# Designing a minibinder for a cyanobacterial methyltransferase domain protein

The target is a methyltransferase small domain-containing protein from Cyanophyceae, and the sequence used here may be just one domain of it.

Target sequence: MNSYDPNLTIPVLYQKVLRELPFSWFPTPPKLMSYMLKLAAIKDGIDALDPTAGCGCLAEGMQSCGAKVDVIEINQSLRQLLYQKGFNLVGSDFFRAEPIKQYQLILANPPFSSPTEKGIDTEIIMRAYKLFLQPGGRLISVVSASMNIKNCPKAQNFRSFLKATNARVIELPLEIFWGSSRQVTVETSLVIINKKKLKIANY

The binder is a 64-residue minibinder with three helices.

Starting design: MFTLGELNRLVDDTPEFQQLVKEFDEIMKMFEKAIKSGSDEEINAYMAAFLKSWKKFAKWLRDN

Predicted complex (target, then binder):
Amino acid sequence: MNSYDPNLTIPVLYQKVLRELPFSWFPTPPKLMSYMLKLAAIKDGIDALDPTAGCGCLAEGMQSCGAKVDVIEINQSLRQLLYQKGFNLVGSDFFRAEPIKQYQLILANPPFSSPTEKGIDTEIIMRAYKLFLQPGGRLISVVSASMNIKNCPKAQNFRSFLKATNARVIELPLEIFWGSSRQVTVETSLVIINKKKLKIANY
Amino acid sequence: MFTLGELNRLVDDTPEFQQLVKEFDEIMKMFEKAIKSGSDEEINAYMAAFLKSWKKFAKWLRDN
């Protein structure tokens, strides 16, 4: 347990995050969240993961629909916020998290790139599917639409992954994300992947 | 399998949800102003409006 200042209430932590990480603190817009939650078709008590939880908006949406949600978030200030909101933090760096638990549902709105790494969203999706999603589970994630058209090896690998997993891709209108305050002007898509169930022998 | 049009029909289009979307549109304008100015008053106004509308939205999700 990290030390927590009892004067760091949820409103104060939101202010702290906004000042420190203004472009890393973007709540999932209501319409996008409603799309993702309808596609998820959450039943009470399912185990769900948000591997890049941010401020916890998507995780809170899943909880409101009845899911039991675990969260992973790499930023320390955002983890403090998630902790105070009562979320079960199960990791910090998703790429180093041990996949000892697997989930019926994974929902993500991951970062699309950084100055030093492009296509991190595709790597998060593939890792989540391969290592954290139960057979019969569903993954739904936002992804940059540019990964569907680029001719770089990372984009080609992602398209092969989408084909191999029979993924569905829904292009999202640009206006679903708010205004010029976002540096992301690239079109986005939702990726929906249902992982095949294990064979069950009947007698 | 959903198209965007089919997905739009699944989202509850009640007046309450439409009002929440409009509130969040205005909140994002407050966010942009607060980032640009850096003023404590505008940051506090954004945060108060965001938390108030987020509480309504969370309740709407539980009820729908």

The site spans several parts of the target. Y14, L18, W25 and P27 form a largely hydrophobic patch, edged by Q15 and R19. A helix running from P30 to L39 mixes nonpolar side chains with K31, S34, Y35 and K38. Another helix contributes C57, E60, G61 and S64, while a strand and a loop add R168, I170 and W178.

All structures and effects on binding described here are computed, not measured, and reflect how a structure prediction model judged the interface. Each step edits the best design so far, called the parent.

1. What happens when I43->N puts a polar side chain into the binder's third helix? The edit is predicted to be harmless, with no gain, and the parent stays. The isoleucine lies against target L18 and R19, and the asparagine keeps only L18. The packing against R19 therefore seems to contribute little.

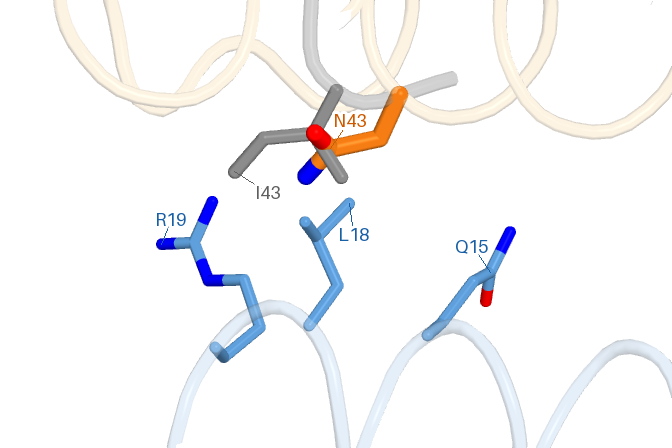
The binder edit I43->N beside target Q15, L18 and R19, with the old side chain in gray, the new one in orange and target residues in blue. In every panel, a dashed line is a polar contact in that particular model; the description keeps to bonds found in a majority of the models.

2. Does G38->L, in the loop between the binder's second and third helices, make a difference? It ranks about the same and is not kept. The glycine only grazes target R19, whereas the leucine makes a backbone hydrogen bond to it. Nearby, binder D40 replaces binder N44 as the hydrogen-bond partner of target Q15, so gains and losses may simply cancel.

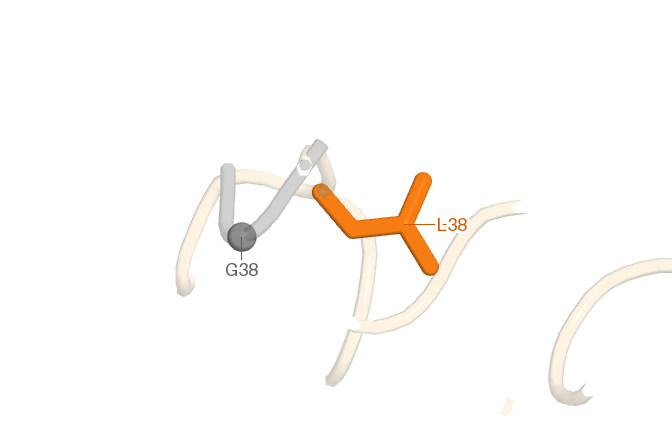
The binder edit G38->L, with no target residue near enough to be drawn.

3. How does N8->K, in the first helix, fare? It is predicted to strengthen binding and becomes the parent. The asparagine packs against target Y35 and hydrogen-bonds to it, while the lysine hardly reaches it. Binder D12 now takes up a hydrogen bond to Y35 and also meets target K31. The benefit may thus be indirect, with a neighbor taking over a contact that it suits better.

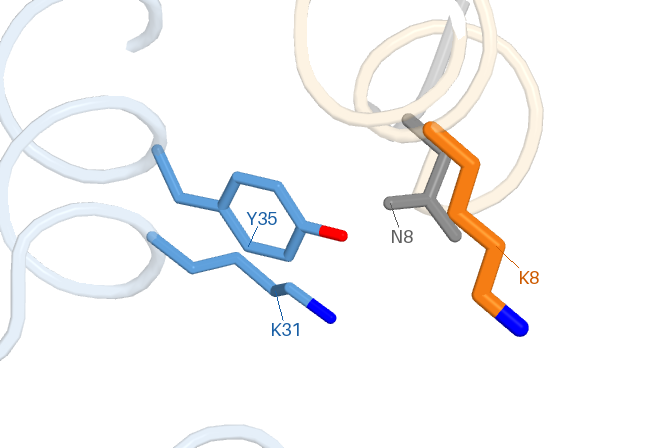
The binder edit N8->K with target K31 and Y35.

4. What does shortening a side chain in the second helix with I35->V do? The ranking is essentially unchanged, and the parent keeps its isoleucine. That residue just brushes target L18, and the valine just brushes target P22. A position this marginal probably has little to lose with one carbon.

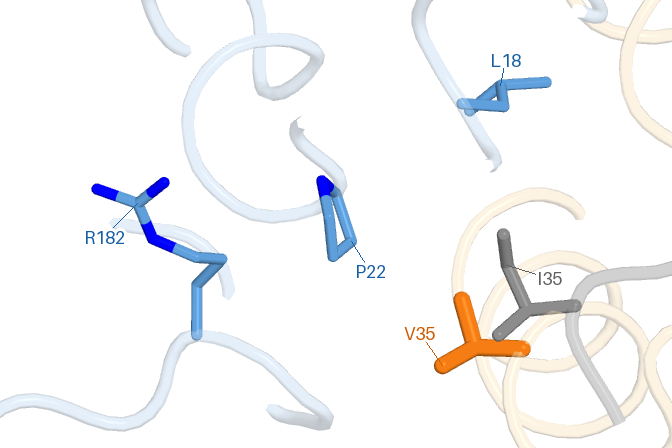
The binder edit I35->V with target L18, P22 and R182.

5. And what of two edits in the third helix, I43->V/F50->I? The pair is predicted to be tolerated, but brings no advantage and is left behind. Binder position 43 goes from packing against target Q15 to skimming L18, and position 50 moves from target P27 to W25. The salt bridge from binder D40 to target R19 is lost, while binder M47 gains target W25. This patch appears to accept more than one arrangement of nonpolar side chains.

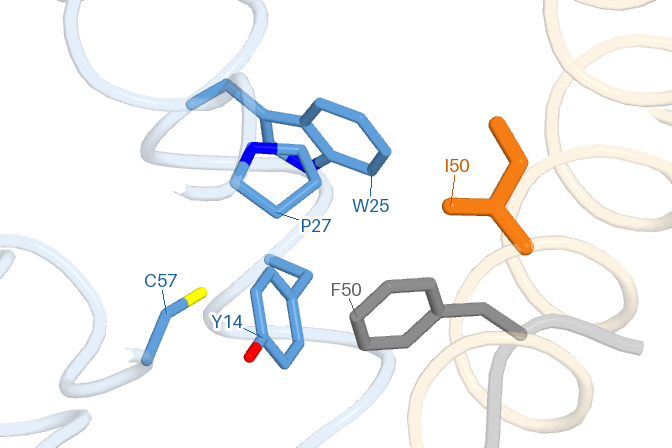
The binder edit F50->I with target Y14, W25, P27 and C57.

6. What follows from trading a ring for an amide with F57->Q, further along the third helix? This step is expected to reduce affinity, so the phenylalanine stays. Its ring rests on target P30 and M33, whereas glutamine retains only P30. Proline and methionine offer nonpolar surfaces, which a polar amide probably covers less well.

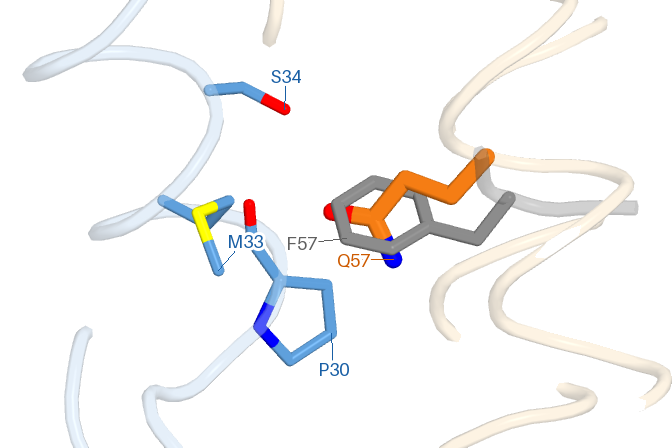
The binder edit F57->Q with target P30, M33 and S34.

7. Where does L7->V/W60->E, spanning the first and third helices, leave the design? It ranks far worse and is discarded. In the parent, binder L7 nestles among target Y35, K38 and L39, while binder W60 has only a glancing contact with target S34. The variant cannot be placed reliably on the target, so there are no new contacts to interpret. Valine may be too short, or losing the tryptophan may unsettle the binder itself, and this step cannot separate the two.

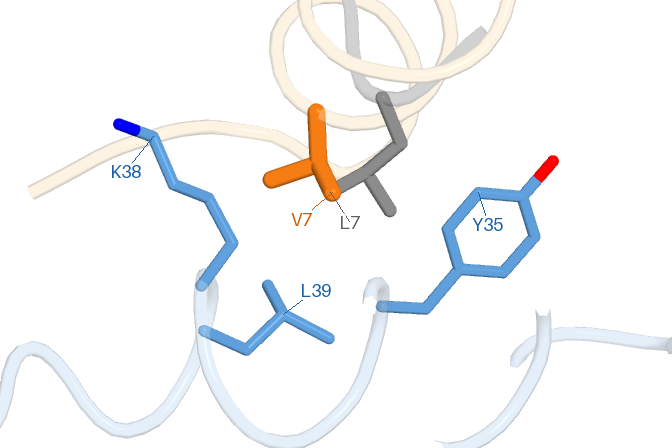
The binder edit L7->V with target Y35, K38 and L39.

8. What is the effect of D12->S, in the first helix? It is predicted to weaken binding, and the parent stands. The aspartate lies against target K31 and Y35, forming a salt bridge with the lysine and a hydrogen bond with the tyrosine. Serine holds no lasting contact with the target. It probably lacks both the reach and the negative charge that this spot favors.

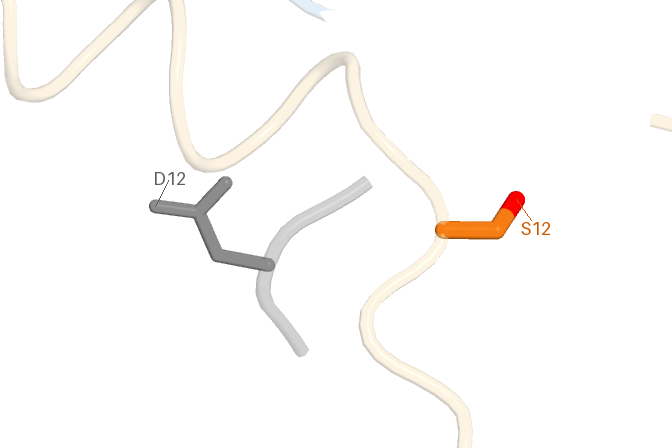
The binder edit D12->S, with the old binder laid onto the new pose and no target residue near enough to be drawn.

9. How does the third helix take a much larger side chain, A58->Y? The edit is expected to enhance affinity and is carried forward. Alanine scarcely meets target S64, but tyrosine lies across target E60 and G61 and hydrogen-bonds to the backbone of C57. Glycine leaves room on a helix surface, and the ring plausibly uses it. The gain comes even though binder W54 loses its hydrogen bond to target E60.

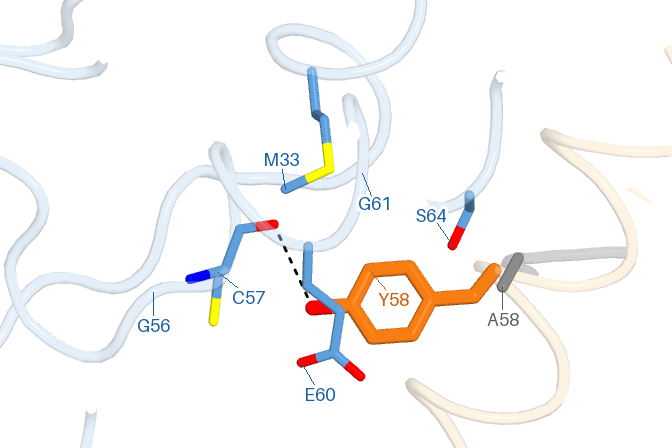
The binder edit A58->Y with target M33, G56, C57, E60, G61 and S64.

10. What about L61->N, near the end of the same helix? It ranks better and gives the next parent. Asparagine preserves the leucine's packing against target S34 and L37 and adds a hydrogen bond to S34. Elsewhere, binder L10 and V11 gain contact with target K38. The likely advantage is that an amide can pair with the serine's hydroxyl, which a leucine side chain can only cover.

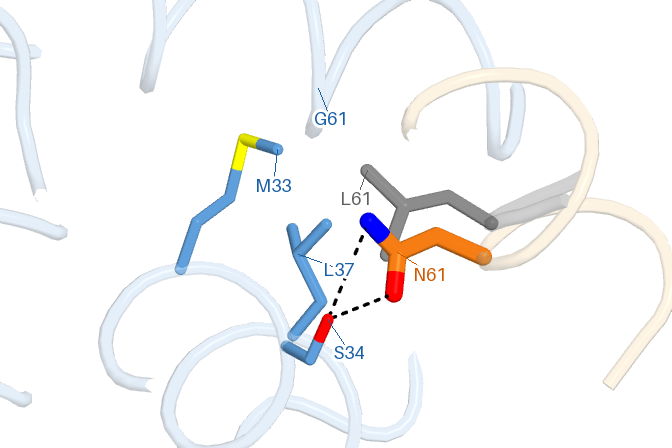
The binder edit L61->N with target M33, S34, L37 and G61.

11. Does exchanging one ring for another with F17->H, in the second helix, change the ranking? It does: the edit is predicted to be harmful and is dropped. Both rings sit against target K31 and S34, and histidine even adds a hydrogen bond to S34. However, binder D12 loses its salt bridge to K31, and binder L10 loses target K38. The new bond may be worth less than the contacts that disappear.

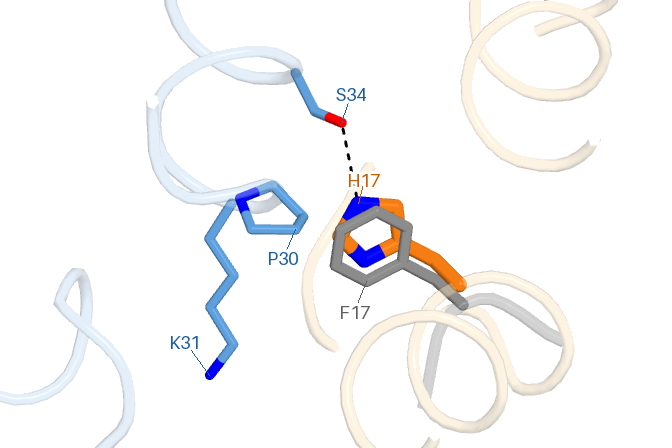
The binder edit F17->H with target P30, K31 and S34.

12. What comes of adding a hydroxyl near the binder's N terminus with F2->Y? The variant ranks level with the parent, which is retained. Either residue leans on target K38 and makes a backbone hydrogen bond to target R168. Neither interaction needs the hydroxyl, which probably explains the indifference.

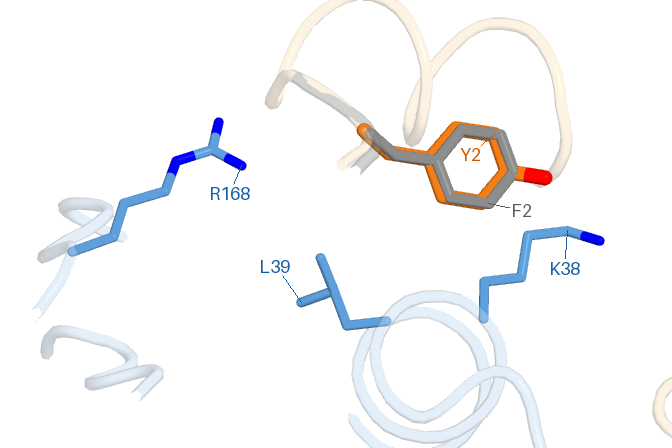
The binder edit F2->Y with target K38, L39 and R168.

13. How does the design respond to E32->F, in the second helix? The edit is predicted to be severely damaging and is rejected. The glutamate sits at the fringe of the interface, near target G179, S181 and R182. The phenylalanine instead contacts target M33, L37, E60, G61 and S64, because the binder is modelled in a different pose. An exposed hydrophobic ring may encourage a competing, poorer arrangement, so its contacts are no simple addition to the old interface.

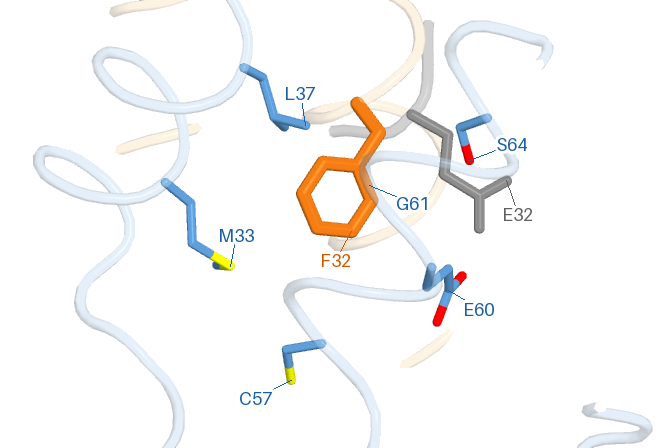
The binder edit E32->F, with the old binder laid onto the new pose, beside target M33, L37, C57, E60, G61 and S64.

14. What if D12->V puts a nonpolar residue into the first helix? It is predicted to weaken binding greatly, and the aspartate remains. The salt bridge to target K31 and the hydrogen bond to target Y35 both vanish, leaving valine in faint contact with target K38. Binder F2 and L7 also lose their packing against K38. Together with the serine variant, this suggests that the carboxylate is what matters here.

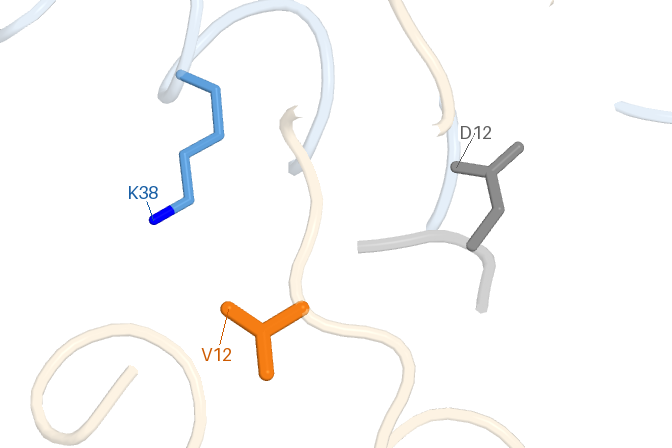
The binder edit D12->V, with the old binder laid onto the new pose, beside target K38.

15. How does F31->R/W60->Y, in the second and third helices, compare with the parent? It ranks worse, and neither edit is kept. Binder F31 packs against target L18, W25 and F26. Arginine keeps L18 and F26 and hydrogen-bonds to the backbone of target P22 and W25, but gives up the packing against W25. At binder position 60, light contact with target S34 and K38 fades. Placing a charge in a hydrophobic patch may be costly, though the loss of the tryptophan could also be responsible.

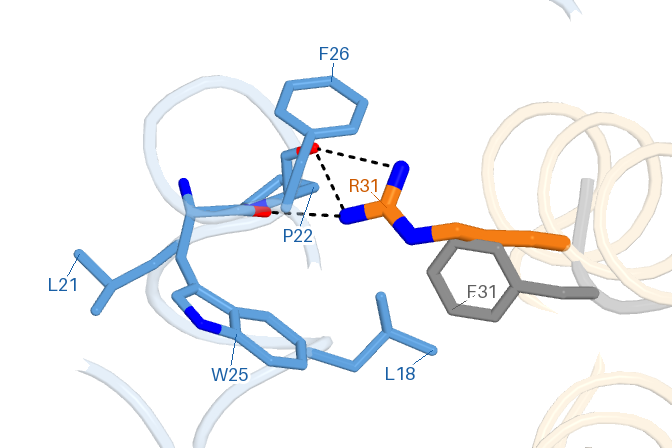
The binder edit F31->R with target L18, L21, P22, W25 and F26.

16. What should we expect from M28->R/W54->Q, in those same two helices? The pair is predicted to be advantageous, and both edits enter the parent. Binder position 28 shifts from target F26 to G179. The tryptophan at position 54 covers target P27, P30, M33 and C57, whereas glutamine only skims M33 and C57. Binder R62 gains target S64, but binder Y58 loses a hydrogen bond to target E60. These contacts do not explain the improvement, and neither edit can be credited alone.

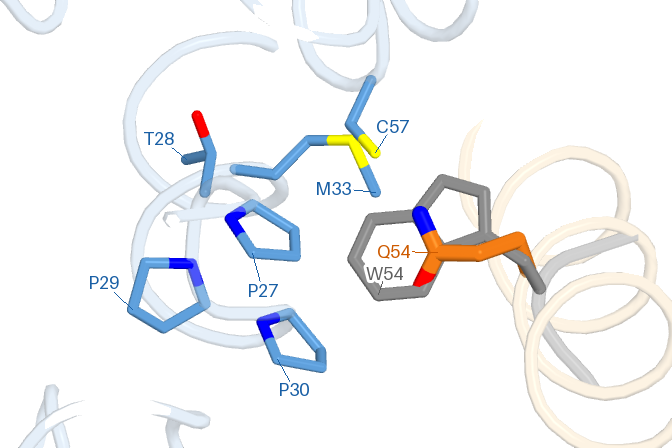
The binder edit W54->Q with target P27, T28, P29, P30, M33 and C57.

17. What does removing a hydroxyl with Y58->F do in the third helix? It is expected to reduce affinity sharply, so the tyrosine stays. Phenylalanine still lies on target M33, E60 and G61 and adds S64. However, binder N61 loses its hydrogen bond to target S34, binder F17 loses that serine too, and binder F50 loses target W25. The tyrosine shows no hydrogen bond to the target in this parent, so its hydroxyl may help indirectly, by influencing how the binder sits.

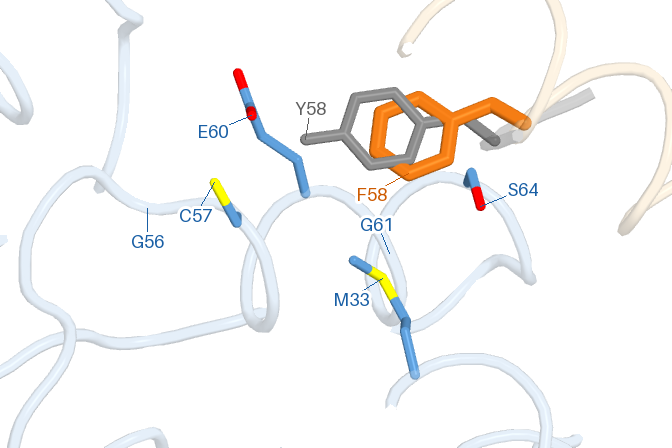
The binder edit Y58->F with target M33, G56, C57, E60, G61 and S64.

The best design overall comes from step 16 and carries N8->K/M28->R/W54->Q/A58->Y/L61->N. It ranks far better than the starting design, and its interface is predicted with confidence.

Final design: MFTLGELKRLVDDTPEFQQLVKEFDEIRKMFEKAIKSGSDEEINAYMAAFLKSQKKFYKWNRDN

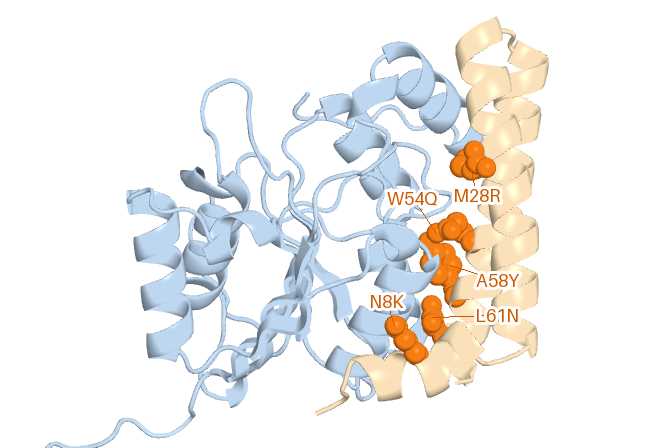
The whole final complex, with the target in pale blue, the binder in pale orange and the side chains that differ from the start as orange spheres.

So what does this target want from a binder? Along the target helix from P30 to L39, the predictions favor nonpolar packing combined with well-placed polar groups. Binder position 12 does best with aspartate, which pairs with target K31 and Y35, and lysine is preferred to asparagine at nearby position 8. Asparagine at binder position 61 suits target S34, while phenylalanine is favored over the more polar replacements tried at 17 and 57. Against target E60 and G61, binder position 58 favors tyrosine over both alanine and phenylalanine.

Around target L18 and W25, the modelled interface rests on binder F31, Y46, M47 and F50. There is some latitude at binder positions 2, 35, 38, 43 and 50, and R28 and Q54 are supported only as a pair. Binder L7, F31 and W60 are prudent to keep, although their separate contributions are unresolved. The predictions argue against removing the carboxylate at binder position 12, placing phenylalanine at the peripheral position 32, or accepting a new hydrogen bond without checking what is lost around it.